Shaping a nanobody against a bacterial heavy metal transport/detoxification protein

The site on this bacterial heavy metal transport/detoxification protein posed a problem of mixed chemistry. Its helices and loops set greasy side chains among acidic and basic ones, and a binder had to cover the former without stranding the latter away from water. All structures and binding outcomes here were computed by prediction, and none was measured at the bench.

Target sequence: MIIAQNSNAKANFKVDGVCGMCKVRIENSTIKLKGVKSSKWNVNTGQISLIFNEKKIKLNDIHQFIADLGHDTDKIKAPDLAYNSLDACCKYRDPTVVMDHQ

Starting nanobody: QVQLVESGGGLVQPRGSLRLSCAASGFAGRILDMSWYRQAPGKEREMVSTIFFRMGATNYSDSVKGRFTISRDNAKNTVYLHMNSLKPEDTAVYYCNALLPYGNPWGQGTQVTVSS

Predicted structure:
Amino acid sequence: MIIAQNSNAKANFKVDGVCGMCKVRIENSTIKLKGVKSSKWNVNTGQISLIFNEKKIKLNDIHQFIADLGHDTDKIKAPDLAYNSLDACCKYRDPTVVMDHQ
Amino acid sequence: QVQLVESGGGLVQPRGSLRLSCAASGFAGRILDMSWYRQAPGKEREMVSTIFFRMGATNYSDSVKGRFTISRDNAKNTVYLHMNSLKPEDTAVYYCNALLPYGNPWGQGTQVTVSS
Repeated sequence: MIIAQNSNAKANFKVDGVCGMCKVRIENSTIKLKGVKSSKWNVNTGQISLIFNEKKIKLNDIHQFIADLGHDTDKIKAPDLAYNSLDACCKYRDPTVVMDHQ
Repeated sequence: QVQLVESGGGLVQPRGSLRLSCAASGFAGRILDMSWYRQAPGKEREMVSTIFFRMGATNYSDSVKGRFTISRDNAKNTVYLHMNSLKPEDTAVYYCNALLPYGNPWGQGTQVTVSS
């Protein structure tokens, strides 16, 4: 079903991260966005599940906000400055960090 | 070292107005948002308002909608909280908070007291 604007739109997409600290950062920052009603990031799958009001915020703006925070999404890469400033345990581009959280 | 410096607090009569300022310095990269929080004696710190820098969007708690306005000086990393129609219930320490990729620093707080 295609809905042009939905006050309870749903989105699911990949957000790179490795740990519970990433979960807190991603969820707590995105829930503050005007129009975001729910934000749940699953540490095991890397999937974020959002409920949001399309009249108040665009999905691409949510992608960009997460990327600016330092977390790649499946559509927008985080700027290197933001990524490089993450705590060592959150360095999801480093495969050894990802493996250590298995 | 990131620093947030609040100013503009004070004693004010009911239905009066105040303008709080928060200046950010000592950071690298982009600030994603800046927020005002407040904490009354014996209560938990609560969000008052947020301004998002890239989008320019603003958000307000229900208790302050229509009375408070958050704004930003684009030439500086300074945000303002314009508080109108003040009530005794608005009495609190007001804290500035910034979200950056590498941290979420707080200011020292500024006291706002609305006399009854």

Residues were numbered sequentially along each chain, not by an antibody scheme. In the starting model, the nanobody's Leu32, Phe52 and Leu99 covered target Phe65 and Leu69 between them. Binder Arg30 and Arg54 formed salt bridges with target Asp68, and binder Asp33 formed one with target Lys32. This design was the first lead, and each round modified the current lead.

Round 1 combined Phe52Tyr and Ala57Tyr in CDR2, and predicted binding was greatly reduced. Phe52 had rested against target Lys32, Leu33 and Phe65, while Ala57 had no steady partner. The changes added a hydroxyl to one and a whole phenol ring to the other. No reliable pose emerged to show which was at fault.

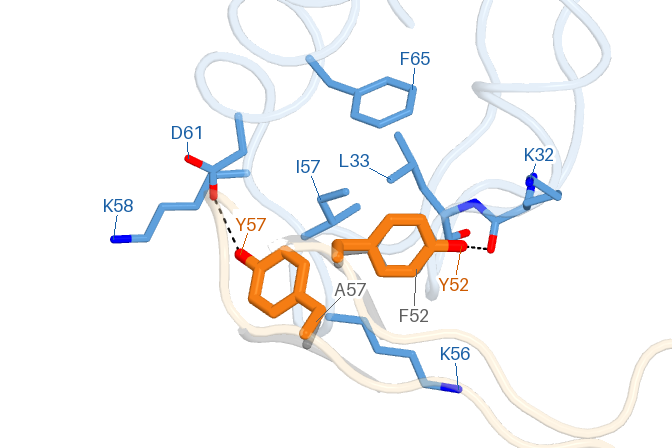
Phe52Tyr and Ala57Tyr near target Leu33, Ile57 and Phe65, with old side chains gray, new ones orange and target residues blue. Throughout, dashed lines are the polar contacts of just the one model drawn; only those that persist from model to model count as bonds in the text.

Round 2 paired Phe52Tyr with Tyr102Asn in CDR3, giving a much poorer predicted binder. Tyr102 had lain against target Ser85, and asparagine offered less surface for that contact. The complex could not be modelled with confidence.

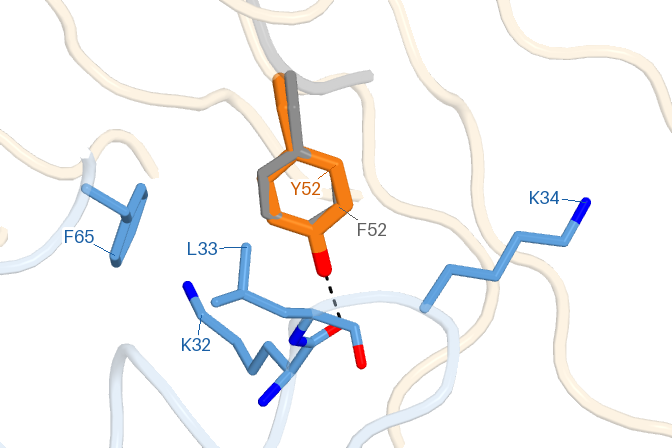
Phe52Tyr with target Lys32, Leu33 and Phe65.

Round 3 tried Ala28Thr in CDR1 together with Phe52Tyr and Tyr102Asn, and came out far behind in the prediction. Ala28 had no lasting contact with the target, and threonine there did not rescue the other two changes. The pose again remained uncertain.

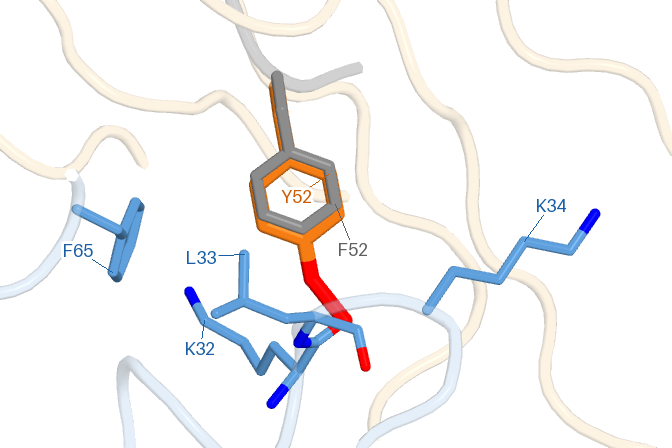
Phe52Tyr beside target Leu33, Lys34 and Phe65.

In round 4, Leu32Val in CDR1 accompanied Phe52Tyr, and predicted affinity fell steeply. Leu32 had touched target Phe65, Asp68 and Leu69, so both changes altered the cover over Phe65. No dependable pose resulted, and suspicion fell on Phe52Tyr, common to every variant so far.

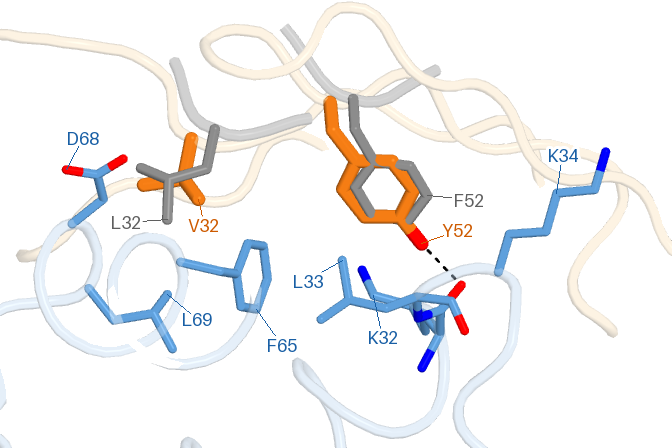
Phe52Tyr and Leu32Val with target Phe65, Asp68 and Leu69.

Round 5 combined Ala28Thr with Leu32Val, and predicted binding was greatly improved. Thr28 made no steady contact, while Val32 kept hold of target Phe65 and Leu69. Binder Arg54 gained packing against target Asp68 and binder Pro101 reached target Leu69, although Arg30 lost its salt bridge. The shorter valine may have let neighboring loops settle closer, but neither change was tested alone. This variant became the current lead.

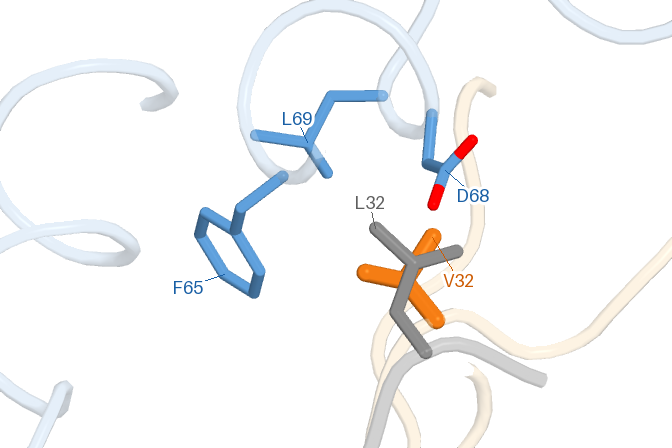
Leu32Val against target Phe65, Asp68 and Leu69.

Round 6 introduced Arg54Tyr in CDR2 and Pro101Asn in CDR3, which together were expected to reduce affinity severely. Tyrosine could not replace the arginine's charge pairing with target Asp68. Pro101 had contacted target Leu69 and Ala82, with a backbone hydrogen bond to target Arg25, and asparagine was more polar and flexible. Either loss could have mattered, and no trustworthy pose was obtained.

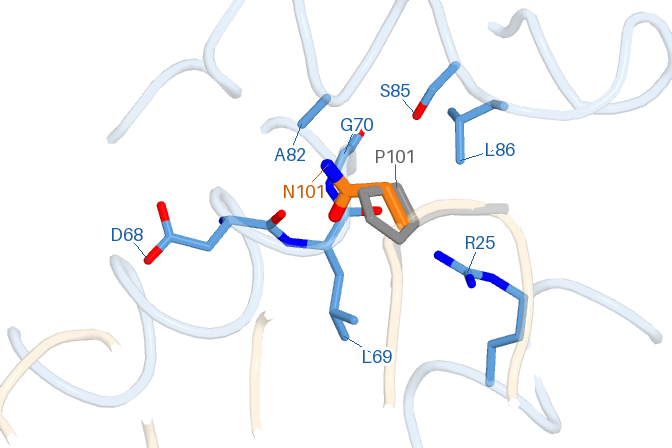
Pro101Asn near target Arg25, Leu69 and Ala82, with the variant laid onto the earlier design's pose.

Round 7 tested Phe52Tyr alone, and predicted affinity dropped sharply. The ring that had sat against target Lys32, Leu33 and Phe65 gained only a hydroxyl, yet the pose became unreliable. A buried hydroxyl needs a hydrogen-bond partner, and in these surroundings it may have been unable to reach one.

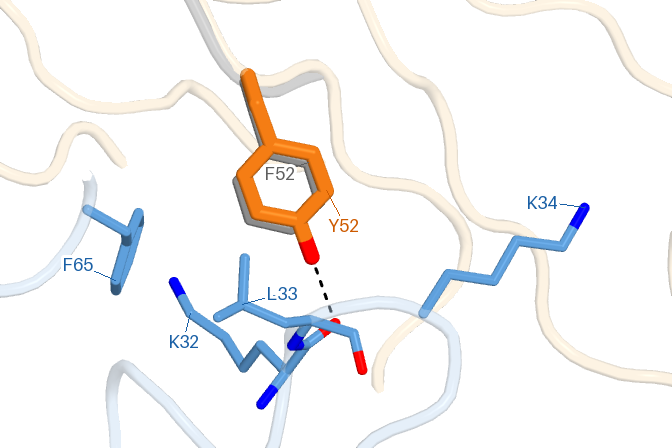
Phe52Tyr among target Lys32, Leu33 and Phe65.

Round 8 made Asp33Ala in CDR1 and Phe52Glu, and the pair finished far behind in the prediction. Alanine removed the charge that had paired with target Lys32, while glutamate put a charge where an aromatic ring had met target Leu33 and Phe65. Both were plausible costs, though the model gave no firm pose.

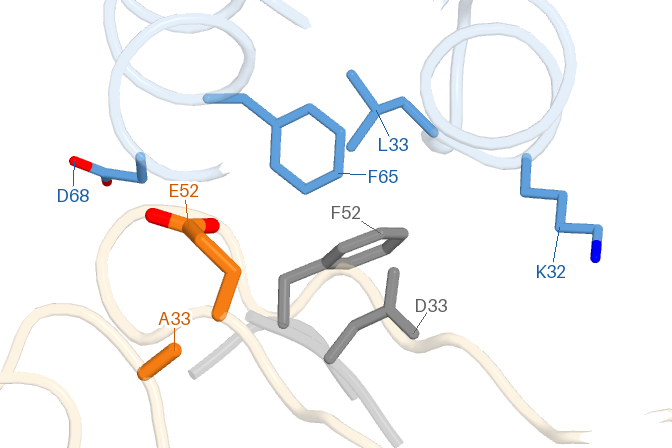
Asp33Ala and Phe52Glu with target Lys32, Leu33 and Phe65.

Round 9 changed only Arg30Ile in CDR1 and produced a better predicted binder. Arg30 had lacked a steady partner since round 5, whereas isoleucine nestled against target Asp68, Leu81 and Ala82. A compact hydrophobic group apparently suited this patch better than a long, mobile cation. The change was carried forward.

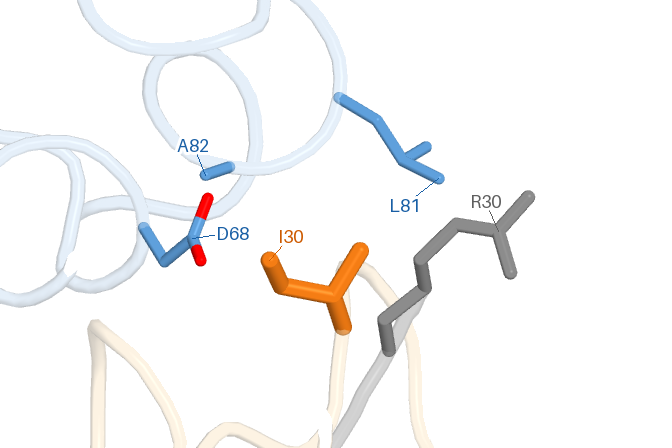
Arg30Ile beside target Asp68, Leu81 and Ala82.

Round 10 brought together Ser35Tyr in CDR1, Phe52Met, and Leu99Gly in CDR3, and predicted binding was strongly reduced. Tyr35 merely grazed target Lys32, as serine had. Met52 touched target Leu33 and Ile57 but left Phe65, and Gly99 gave up the contact with target Leu69. The pose shifted, and target Lys32 lost its salt bridge to binder Asp33 and its backbone hydrogen bond to binder Asn59. Uncovering the hydrophobic center probably contributed.

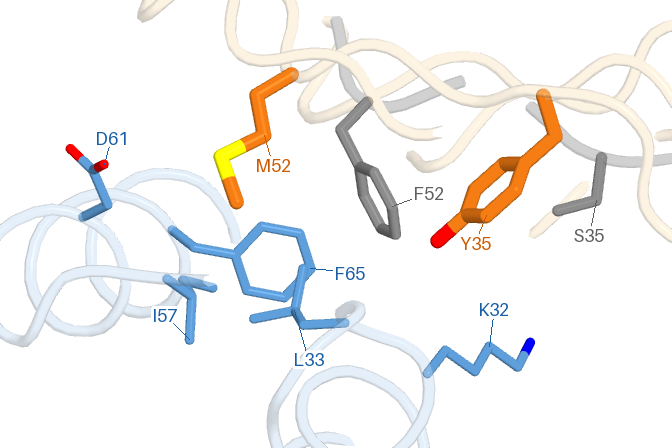
Phe52Met and Ser35Tyr with target Lys32, Leu33, Ile57 and Phe65.

With Asp33Ser alone in round 11, predicted affinity fell a long way, and no secure pose remained. Serine could not form the salt bridge with target Lys32 and presumably offered too little surface to compensate.

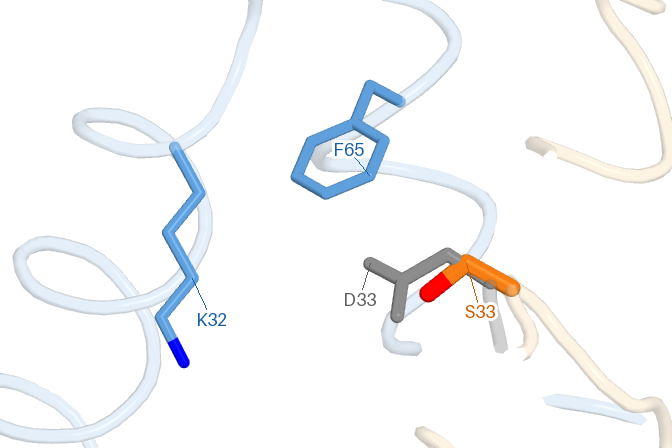
Asp33Ser near target Lys32 and Phe65.

Round 12 combined Val32Asn and Asp33Phe, yielding a far poorer predicted binder. Val32 had by then been touching target Phe65, Asp68 and Leu69, a largely greasy setting for an amide. Phenylalanine replaced the partner of target Lys32 with a bulky ring. Without a credible pose, the effects could not be separated.

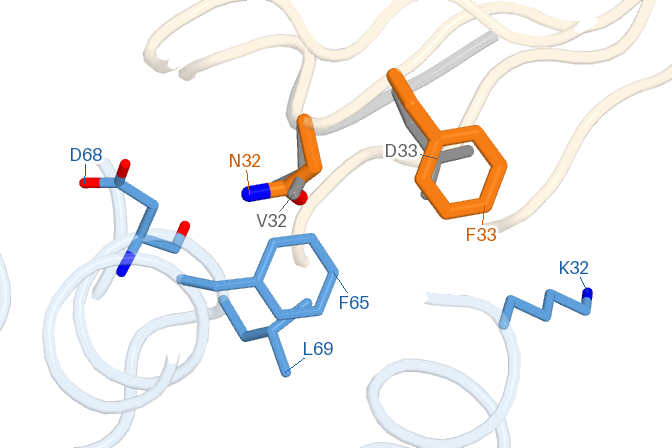
Val32Asn and Asp33Phe with target Lys32, Phe65 and Leu69.

Round 13 joined Asp33Leu, Phe52Tyr and Ala57Tyr, and predicted binding was improved. Binder Leu33 traded the salt bridge for packing against target Lys32 and Phe65. Tyr52 stayed on target Leu33 and Phe65 and donated or accepted hydrogen bonds with the Phe65 backbone and Asp68. Tyr57 reached target Ile57 and Asp61, hydrogen bonding to the latter, and binder Met55 gained contact with target Gln64.

The two tyrosines had fared badly together in round 1. Replacing Asp33 may have let the Tyr52 hydroxyl approach an acidic partner, but the changes from rounds 5 and 9 were also present, so no single substitution could be credited. All three entered the current lead.

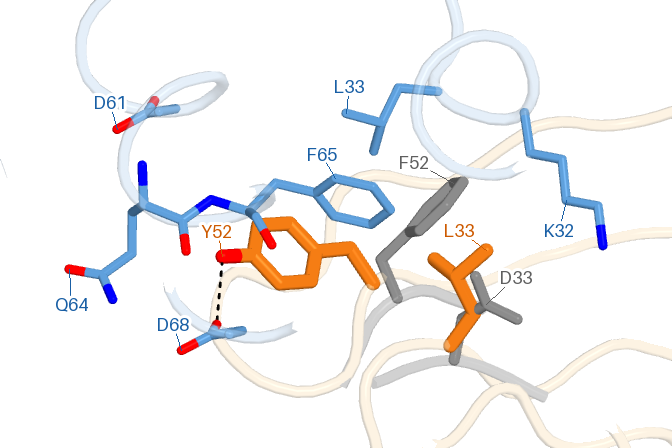
Phe52Tyr and Asp33Leu with target Lys32, Phe65 and Asp68.

Round 14 made Leu99Ile, and predicted binding was essentially unchanged. Leucine had contacted target Ser29 and Leu69, while its isomer contacted Ser29 and Lys32. Framework Tyr37 of the binder also gained a hydrogen bond to target Lys32. The gains and loss seemed to balance, and the current lead kept leucine.

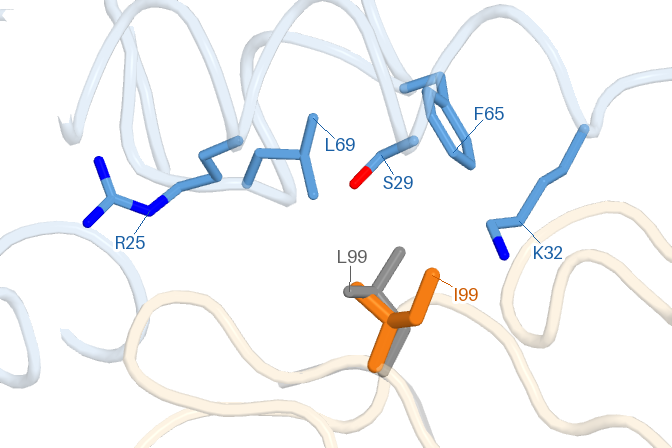
Leu99Ile among target Ser29, Lys32 and Leu69.

Round 15 tested Pro101Arg, which was expected to reduce affinity. The binder adopted a different pose, with Arg101 against target Gln64 and salt-bridged to Asp68. That new charge pair apparently did not repay the loss of proline's contacts with target Arg25, Leu69 and Ala82.

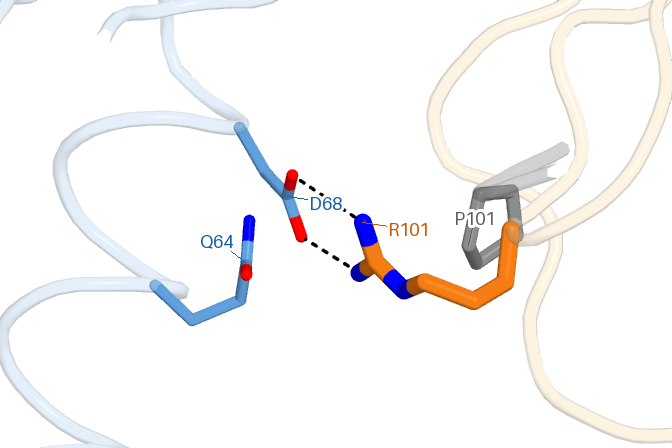
Pro101Arg with target Gln64 and Asp68, with the old binder laid onto the new pose.

Round 16 combined Gly29Gln in CDR1, Tyr57Phe and Tyr102Asn, and came out far behind in the prediction. Gln29 only brushed target Leu81, and Asn102 still touched target Ser85. Phe57 stayed against target Asp61 but lost the hydrogen bond and the contact with target Ile57. Binder Ile30, Leu33 and Asn59 each lost an interaction too, though Leu99 gained one. The missing hydroxyl was a plausible but unisolated cause.

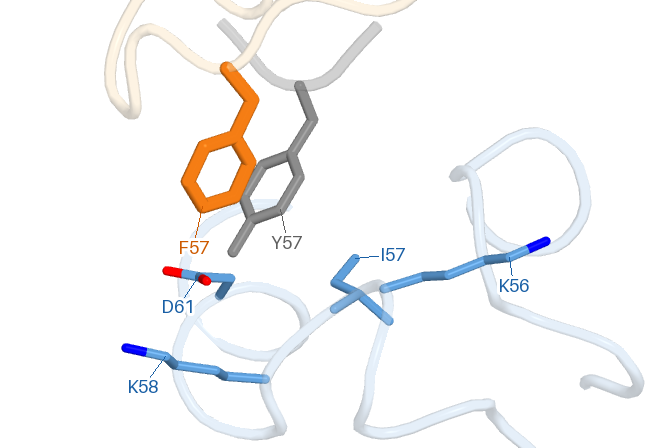
Tyr57Phe beside target Ile57 and Asp61.

Round 17 introduced Tyr52Lys and Asn59Asp in CDR2 along with Pro101Arg, and predicted affinity fell heavily. Lysine replaced the ring on target Leu33 and Phe65, and aspartate lacked the amide donor with which Asn59 had probably bonded to the target Lys32 backbone. Pro101Arg had already been unfavorable alone. No convincing pose was found.

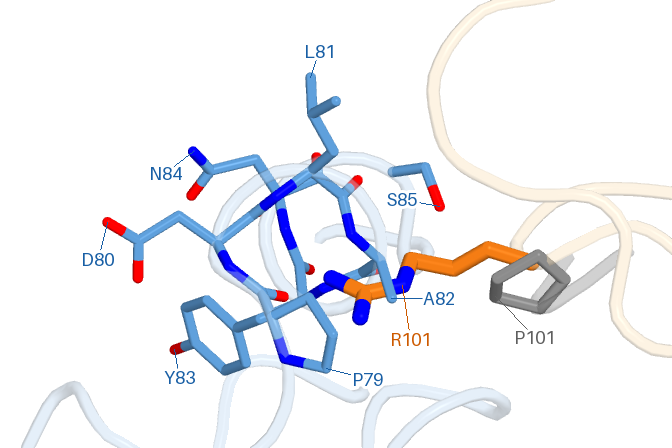
Pro101Arg near target Leu81, Ala82 and Ser85, with the variant laid onto the earlier design's pose.

The best design overall was the lead from round 13, carrying Ala28Thr, Arg30Ile, Leu32Val, Asp33Leu, Phe52Tyr and Ala57Tyr. It was a far better predicted binder than the start, with a confidently modelled interface.

Final nanobody: QVQLVESGGGLVQPRGSLRLSCAASGFTGIIVLMSWYRQAPGKEREMVSTIYFRMGYTNYSDSVKGRFTISRDNAKNTVYLHMNSLKPEDTAVYYCNALLPYGNPWGQGTQVTVSS

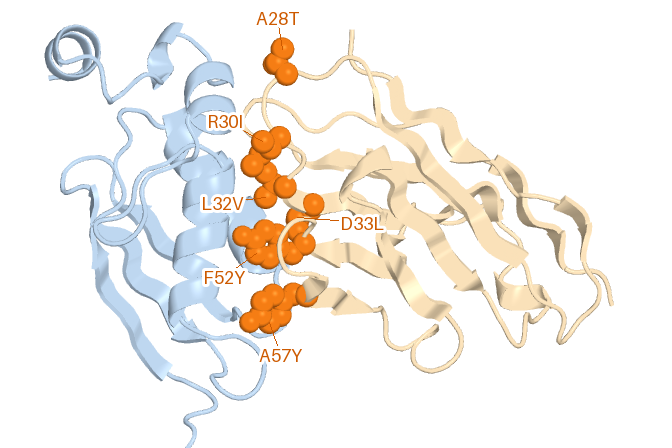
The final complex, with the target pale blue, the binder pale orange and side chains that differ from the start as orange spheres.

The predictions favored a hydrophobic cover over target Phe65 and Leu69, built from binder Val32, Leu33, an aromatic ring at 52, Pro101 and Leu99, for which isoleucine served about as well. Binder Ile30 extended it to target Leu81 and Ala82. Around this cover, the favored design offered Arg54 and Tyr52 to target Asp68, Tyr57 to target Asp61, and Asn59 to the target Lys32 backbone.

Binder positions 33 and 52 appeared linked: aspartate with phenylalanine was tolerated, leucine with tyrosine came out ahead alongside Tyr57, and every variant pairing Asp33 with Tyr52 fell far behind. The predictions also argued against serine at 33 and arginine at 101 and, less directly because other changes were present, against a charge at 52, an amide at 32 and glycine at 99.